# Side-chain swaps in a nanobody against a Magnetospirillum diguanylate cyclase

An aspartate in a loop, with helical leucines nearby, put a negative charge beside the greasy surface of this site. The target was a response regulator receiver modulated diguanylate cyclase from Magnetospirillum, and the binder was a nanobody. All structures and outcomes here were computed, not measured.

Target sequence: MVMTDPIRILIVDDEPANIQILHAAVSPLGPVQFARSGEQALKLARANPPDVVLLDVVMPDLDGFAVTRALRADPATAGMMVVLVSGSSADADVECGLESGADDFIAKPVAPALIRQRVRLLAELAHRRR

Starting nanobody: QVQLQESGGGLVQAGGSLRLSCAASGRTDSINFMGWFRQAPGKEREFVATVYWSGGSTVYADFVKGRFTLSRDNAKNMVYLQMNSLKPEDTAVYYCGAKDLLLRRPLADFYQYWGQGTQVTVSS

A model of the two together, with the target as the first chain:
């Protein structure tokens, strides 16, 4: 692993149990912020910009697609790497995620090794593009 | 684990057409996107078109402007690029690429598997 800086991660999910699962998987990579709603996610991303956002699709206020579109619309957050996490891998959901501007889409249940690998890859690509 | 083989390149006059083919073999169940990039001498490899393997949606580079059509045959693990209204600036080596990432962004750095390329030359 060739990392000069810790990876800043924002986990967004309205269910605390899902947050705990993702946190356990990615906390070795760097500091983690948590949001339990789409609106809170946008606020935190602007205030404390992450390198990678792990973003649940189904949420009551703003779904993950809407949050992604909002992140892309604001220049301060448009470059963030966004991973959608979903209980569904149906093609329509994946295509909605891609149209929203997400960088990756991972089905639940999330394999810890897979999510760590993807977060490292996306963070590295983001750093190279700075 | 994934091997890609291009075919269908050649010499064609401006305004003409070519159809490129790419066959995938090996562990093809891991492919999420498959498509085409091109590289002219002295230039970086640039995105042409890609298809979401499972769902079939396509993304095209702006310079394509409806001239190229990407299609796939999942049963045969093939993608095809129908290239119409070819211009001299389309001259390049065309590479088939595949990736297991669901990224829409058209960056060669995100593609893990590449063919050896097929030459397309468009004469004026």
């Amino acid at each position: 692993m060739v990392m000069t800086d810790p990876i800043r991660i924002l986990i967004v999910d309205d269910e605390p149990a899902n947050i705990q699962i993702l946190h356990a998987a990615v906390s070795p990579l760097g500091p983690v912020q948590f949001a339990r709603s789409g609106e809170q996610a946008l606020k935190l991303a602007r205030a404390n910009p992450p390198d990678v956002v792990l973003l649940d699709v189904v949420m009551p206020d703003l779904d993950g697609f809407a949050v992604t579109r909002a992140l892309r619309a604001d220049p301060a957050t448009a470059g963030m790497m966004v991973v959608l996490v979903s209980g569904s891998s149906a093609d329509a959901d994946v295509e909605c995620g891609l149209e929203s501007g997400a960088d990756d889409f991972i089905a639940k249940p999330v394999a810890p090794a897979l999510i760590r690998q993807r977060v490292r890859l996306l963070a590295e690509l983001a750093h190279r593009r700075r | 684990q994934v091997q890609l083989q291009e075919s269908g390149g050649g010499l064609v006059q401006a305004g003409g057409s070519l159809r490129l083919s790419c066959a995938a073999s090996g562990r093809t169940d891991s492919i999420n996107f498959m498509g085409w990039f091109r590289q002219a001498p002295g230039k970086e490899r640039e995105f042409v078109a890609t298809v979401y393997w499972s769902g079939g949606s396509t993304v095209y580079a702006d310079f394509v402007k409806g001239r190229f059509t990407l299609s796939r045959d999942n049963a045969k693990n093939m993608v095809y690029l129908q290239m119409n209204s070819l211009k001299p600036e389309d001259t390049a080596v065309y590479y088939c690429g595949a990736k297991d990432l669901l990224l829409r962004r058209p960056l060669a750095d995100f593609y893990q598997y590449w063919g050896q390329g097929t030459q397309v030359t468009v004469s004026s």

Numbering is sequential along each chain, and every swap was in the binder's CDR loops. Initially, the binder's CDR3 lay across the target's loop aspartate, Asp103, its strand residues Asp104 and Phe105, and its helical Leu121, Leu122 and Leu125. CDR1 and CDR2 met the target helix carrying Asp91, Val94, Glu95 and Leu98. The starting nanobody served as the first lead.

Mutant 1. Swapping tyrosine 52 to leucine, glycine 55 to leucine and serine 57 to aspartate, all in CDR2, was likely a setback. No reliable pose emerged. Leucine could not replace the hydrogen bond from Tyr52 to target Asp91, and the new aspartate may have been repelled by target Glu95, against which Ser57 had rested.

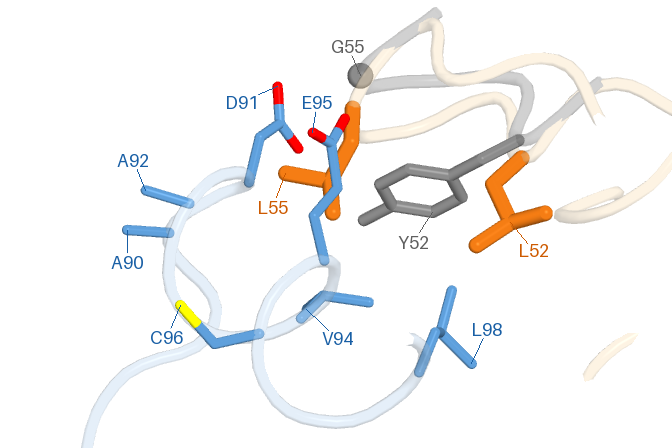
Tyrosine 52 and glycine 55 to leucine, laid onto the earlier pose near target Asp91, Val94 and Glu95, with old side chains gray, new ones orange and target residues blue. Dashes in these pictures mark polar contacts in a single prediction; only those that persist from model to model count as bonds in the text.

Mutant 2. Glycine 56 to arginine in CDR2, with aspartate 100 to glutamate and leucine 103 to proline in CDR3, gave a weaker predicted binder than the current lead. Its placement was uncertain. Binder Leu103 had shared a backbone hydrogen bond with target Asp103, and proline, lacking an amide hydrogen, may have disturbed that pairing.

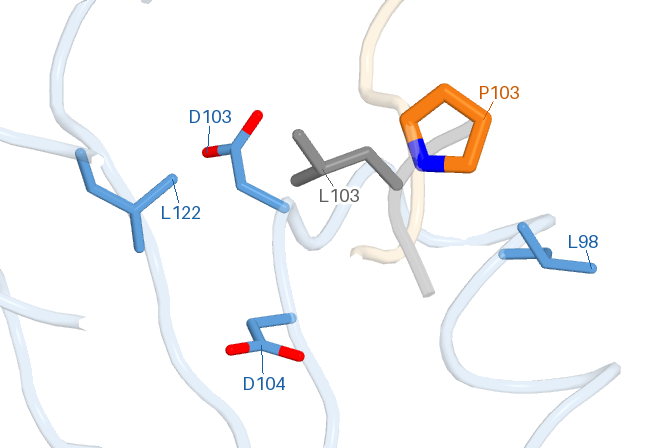
Leucine 103 to proline, with target Leu98, Asp103, Asp104 and Leu122.

Mutant 3. With phenylalanine 33 to tyrosine in CDR1, and serine 54 to lysine and glycine 55 to tyrosine in CDR2, the modelled interaction suffered. The complex could not be placed with confidence. Phe33 had leaned on target Leu98, and Ser54 had hydrogen-bonded to target Asp91. Lysine suits an acid in charge, but its length may have been awkward here.

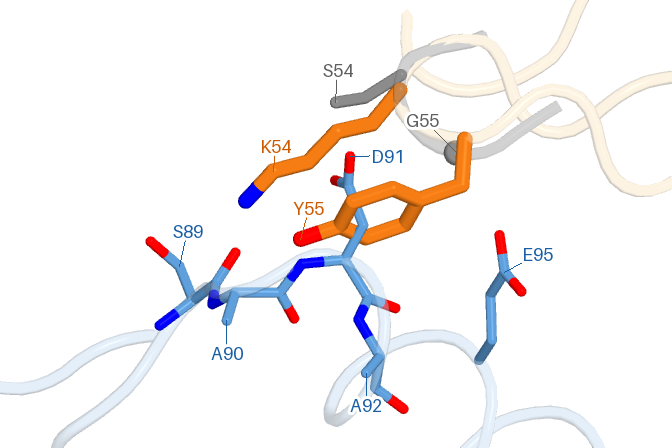
Glycine 55 to tyrosine and serine 54 to lysine, laid onto the earlier pose near target Asp91 and Glu95.

Mutant 4. Glycine 55 to leucine in CDR2, with leucine 102 to tryptophan and leucine 107 to arginine in CDR3, was predicted to be a step back. No dependable structure resulted. Tryptophan may have been too large for the place Leu102 held against target Val94 and Phe105, while arginine brought a like charge to a position that had touched target Arg129.

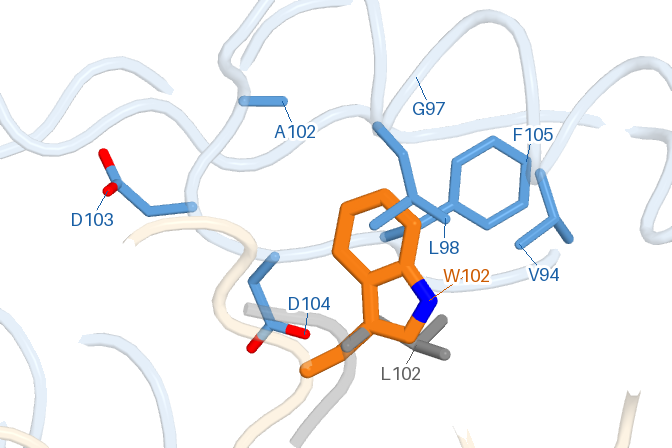
Leucine 102 to tryptophan, with target Val94, Leu98 and Phe105.

Mutant 5. The mutant combining tyrosine 52 to leucine in CDR2 with arginine 104 to leucine and phenylalanine 110 to histidine in CDR3 was expected to bind more weakly. Its pose was unresolved. Leucine could not keep the salt bridge from Arg104 to target Glu99, and histidine was probably a poorer partner than Phe110 for the nonpolar target Leu125.

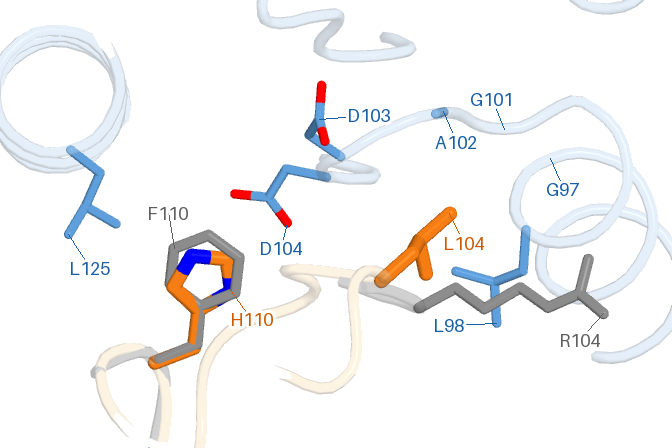
Arginine 104 to leucine and phenylalanine 110 to histidine, laid onto the earlier pose near target Leu98, Asp103 and Leu125.

Mutant 6. After tyrosine 52 to histidine and glycine 55 to arginine in CDR2, plus leucine 103 to lysine in CDR3, predicted binding declined. There was no trustworthy pose. The old residues had all been near target acids, Asp91 and Glu95 for CDR2 and Asp103 and Asp104 for CDR3, so adding positive charge was apparently not enough.

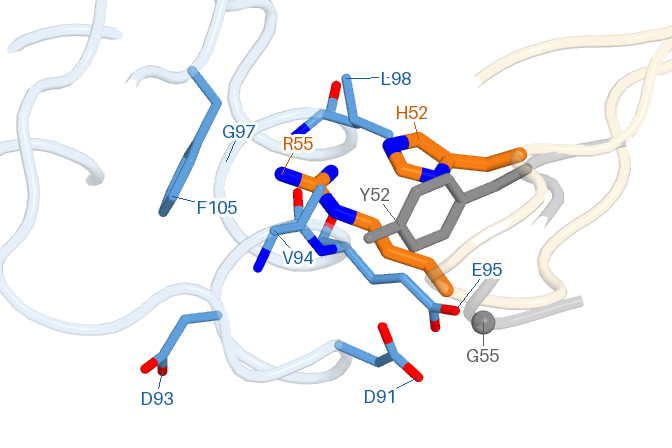
Tyrosine 52 to histidine and glycine 55 to arginine, laid onto the earlier pose near target Asp91, Val94 and Glu95.

Mutant 7. Glycine 55 to proline with serine 57 to tyrosine, both in CDR2, was likely a loss. The binder's position stayed in doubt. Gly55 had only grazed target Asp91 and Glu95, but glycine allows backbone angles that other residues resist, so replacing it may have strained the loop.

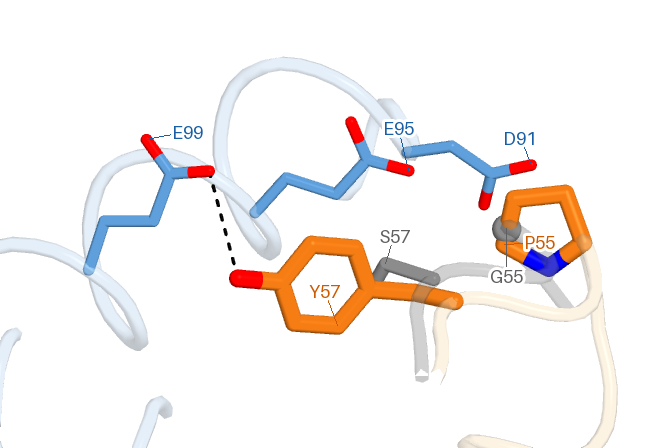
Serine 57 to tyrosine and glycine 55 to proline, with target Asp91, Glu95 and Glu99.

Mutant 8. Serine 54 to histidine and glycine 55 to asparagine in CDR2, with leucine 103 to methionine in CDR3, produced a weaker modelled binder. No firm pose was available to explain it. The swaps removed the serine hydroxyl beside target Asp91 and put a more flexible chain where Leu103 had met target Leu122.

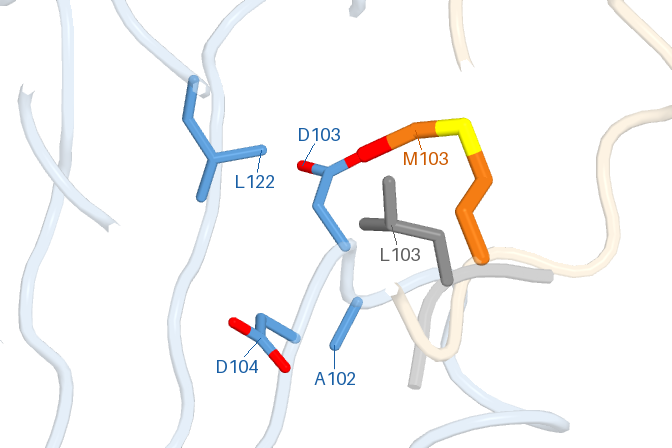
Leucine 103 to methionine, with target Asp103, Asp104 and Leu122.

Mutant 9. Leucine 102 to isoleucine, alone in CDR3, left the predicted interaction about the same, and the current lead stayed. Isoleucine retained the size and greasiness that Leu102 had offered target Val94 and Phe105, although its own contacts could not be established.

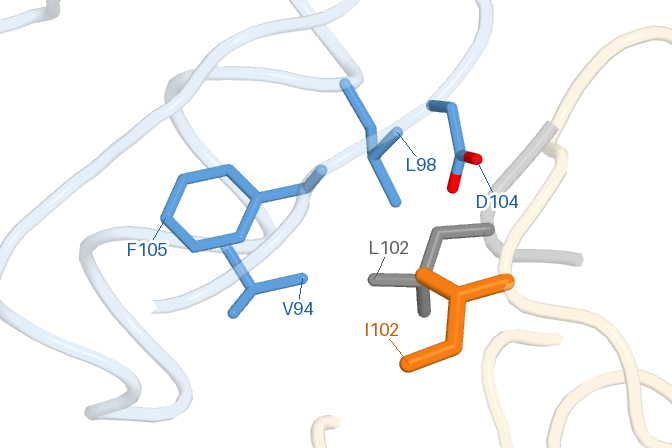
Leucine 102 to isoleucine, with target Val94, Leu98 and Phe105.

Mutant 10. Tyrosine 52 to serine in CDR2 with arginine 105 to serine in CDR3 was likely a setback. No convincing pose was found. Tyr52 had covered target Val94 and Glu95, and Arg105 had formed a salt bridge with target Asp103. Losing these may have outweighed any relief from repulsion between Arg105 and target Arg72.

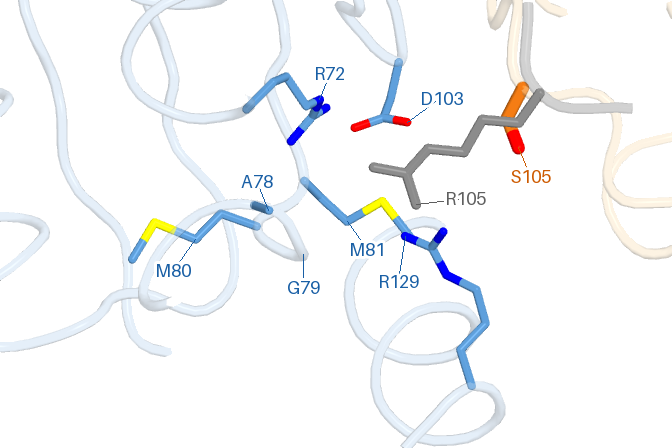
Arginine 105 to serine, with target Arg72, Asp103 and Arg129.

Mutant 11. Leucine 103 to serine with aspartate 109 to serine, both in CDR3, gave a stronger predicted binder, which became the current lead. Ser103 hydrogen-bonded to target Asp103 and gave up the leucine's packing on target Asp104 and Leu122. Binder Leu101 now reached target Leu122, and binder Asp100 gained a salt bridge with target Arg118. Position 109 still only brushed target Leu125. A small polar residue may have let the loop settle better, though neither swap was tested alone.

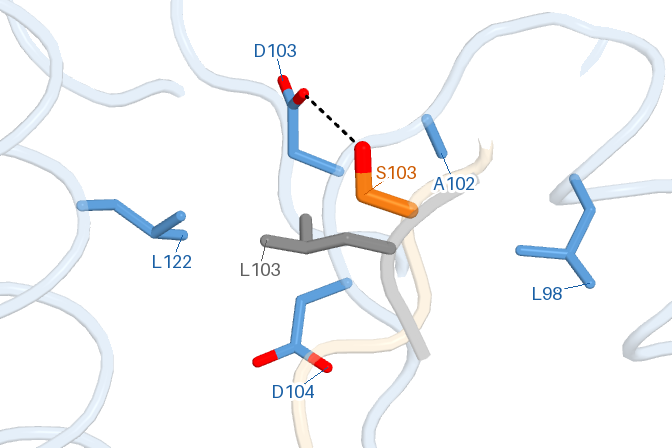
Leucine 103 to serine, with target Ala102, Asp103, Asp104 and Leu122.

Mutant 12. When leucine 102 to isoleucine was made on this new lead, the computed interaction was essentially unaffected, and the swap was not kept. The CDR3 residue still touched target Asp104 and Phe105, but traded target Val94 for Gly97, Ala102 and Asp103, pairing its backbone with the last. The patch seemed to accept either isomer.

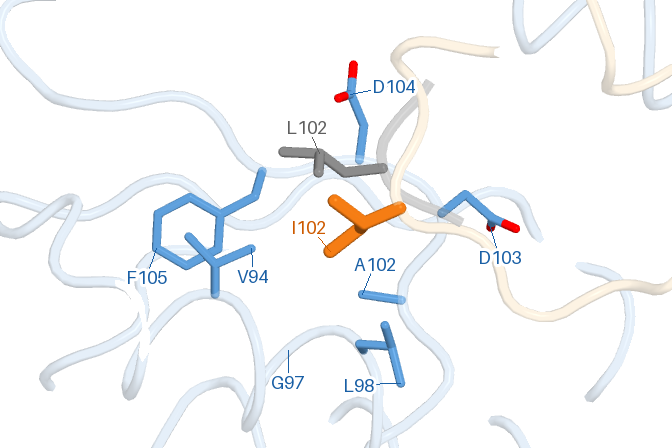
Leucine 102 to isoleucine, with target Val94, Gly97, Asp103 and Phe105.

Mutant 13. Lysine 99 to threonine, leucine 102 to isoleucine and phenylalanine 110 to tyrosine, all in CDR3, were together likely an improvement and were carried forward. Tyr110 kept the ring's contact with target Leu125, left target Met81 and added a hydrogen bond to target Asp103. Ile102 lay against target Leu98 and Phe105, with a backbone hydrogen bond to target Asp104. Position 99 had no steady contact before or after. Since isoleucine alone had been neutral, the tyrosine hydroxyl was a plausible but unproven contributor.

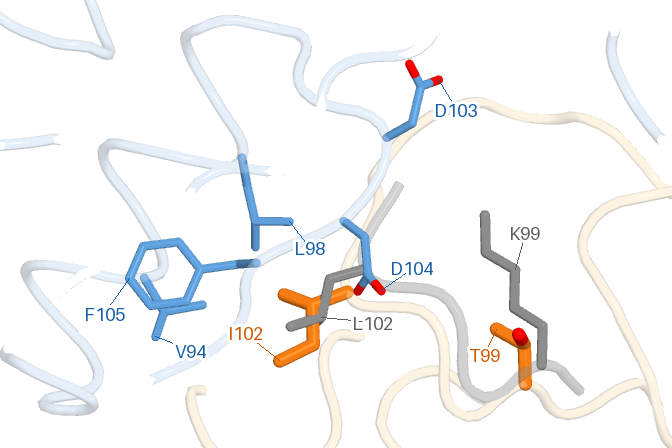
Leucine 102 to isoleucine and lysine 99 to threonine, with target Leu98, Asp104 and Phe105.

Mutant 14. Isoleucine 102 to leucine, arginine 104 to glutamate and serine 109 to aspartate, all in CDR3, yielded a weaker predicted binder than the current lead. Leu102 returned to target Val94, and Asp109 gained packing on target Leu125 and a salt bridge with target Arg129. Glu104 touched target Leu98 as the arginine had. The contacts did not explain the decline, though glutamate may have been unwelcome near target Glu99.

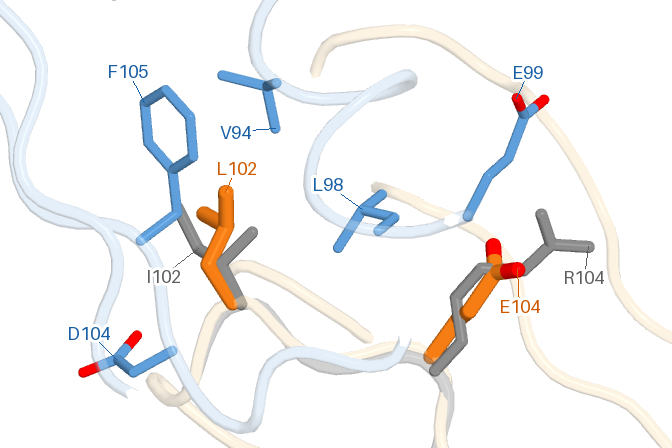
Isoleucine 102 to leucine and arginine 104 to glutamate, with target Val94, Leu98, Glu99 and Phe105.

Mutant 15. With serine 103 to histidine, serine 109 to aspartate and tyrosine 110 to phenylalanine in CDR3, the modelled interaction suffered badly. No reliable pose remained. Ser103 had hydrogen-bonded to the backbone of target Ala102, and Tyr110 to target Asp103. Removing both hydroxyls while adding a bulky ring at 103 may have undone the fit against this loop.

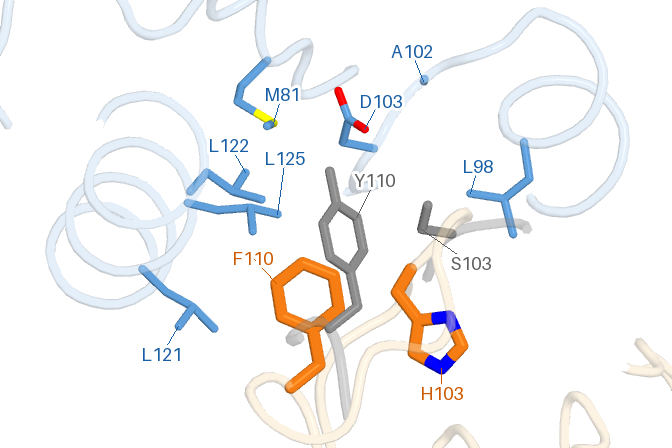
Tyrosine 110 to phenylalanine and serine 103 to histidine, with target Ala102, Asp103 and Leu125.

Mutant 16. Glycine 55 to asparagine in CDR2, with leucine 101 to isoleucine and isoleucine 102 to serine in CDR3, was likely a large setback. The pose was indeterminate. Serine probably could not cover target Leu98 and Phe105 as Ile102 had, and earlier branching at 101 may have disturbed packing on target Asp104, Arg118 and Leu121.

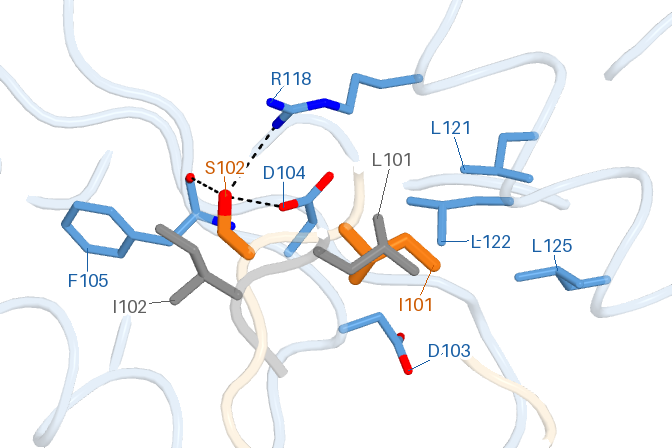
Isoleucine 102 to serine and leucine 101 to isoleucine, with target Phe105, Arg118 and Leu121.

Mutant 17. Aspartate 29 to phenylalanine, asparagine 32 to glycine and phenylalanine 33 to lysine, all in CDR1, made a far stronger predicted binder and the new lead. None of the new residues touched the target steadily, and the contact of Phe33 with target Leu98 disappeared. Instead, binder Ile31 packed on target Val94 and Phe105, and binder Ser54 on target Asp91, while binder Tyr52 released target Asp91, Val94 and Glu95. The benefit was probably indirect, through a reshaped CDR1.

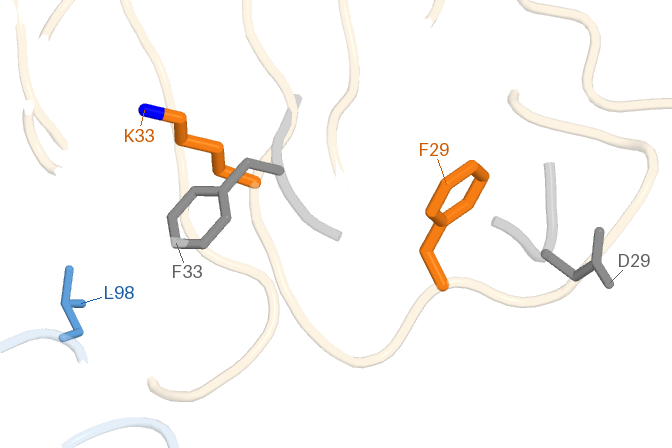
Phenylalanine 33 to lysine and aspartate 29 to phenylalanine, with target Leu98.

Mutant 18. With proline 106 to tyrosine in CDR3, the predicted interaction benefited, and the swap was kept. Neither residue made steady contact with the target, and binder Ser103 lost a hydrogen bond to target Asp103, so the contacts did not account for the gain. Removing proline may have freed the loop's backbone.

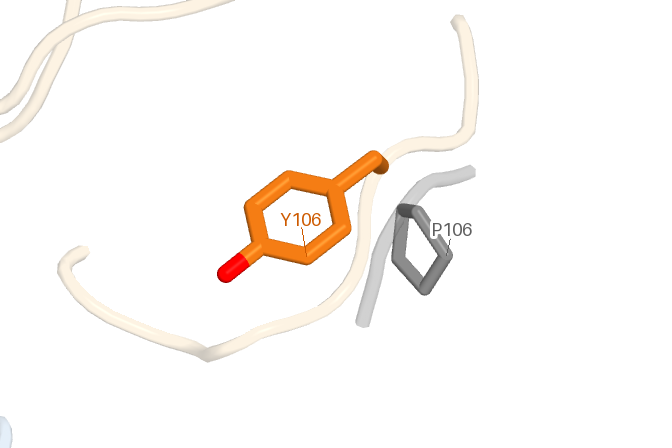
Proline 106 to tyrosine, with no target residue close enough to be drawn.

Mutant 18 was the best design overall, carrying the swaps from mutants 11, 13 and 17 as well as its own. It was predicted to bind far better than the starting nanobody, with a confidently modelled interface.

Final nanobody: QVQLQESGGGLVQAGGSLRLSCAASGRTFSIGKMGWFRQAPGKEREFVATVYWSGGSTVYADFVKGRFTLSRDNAKNMVYLQMNSLKPEDTAVYYCGATDLISRRYLASYYQYWGQGTQVTVSS

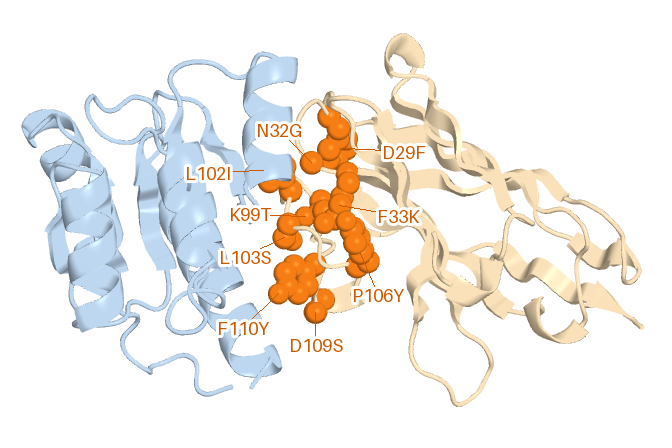
The whole final complex, with the target pale blue, the binder pale orange and side chains that differ from the start as orange spheres.

For this target, the predictions favored a CDR3 that combined nonpolar packing with backbone pairing. Binder Leu101 covered target Leu121 and Leu122, with binder Asp100 forming a salt bridge to target Arg118. Position 102 accepted leucine or isoleucine, and the final isoleucine lay along target Gly97 and Ala102 through Asp104. Both it and the small binder Ser103 paired their backbones with target Asp103. Binder Arg104 rested on target Leu98, and the ring of binder Tyr110 on target Leu125.

Outside CDR3, the predictions favored a nonpolar Ile31 against target Val94 and Phe105, and Tyr52 against target Leu98. Small CDR2 residues suited the acidic helix face, with Ser54 hydrogen-bonding to target Asp91 and the Gly55 backbone to target Glu95.

The predictions disfavored mutants that replaced binder Tyr52, Ser54, Gly55 or Arg104, put tryptophan or serine at 102, or put proline, lysine, methionine or histidine at 103. Those swaps all came in combinations, so each warning is tentative. Positions without steady target contact also deserve attention, since swaps there accompanied clear predicted gains.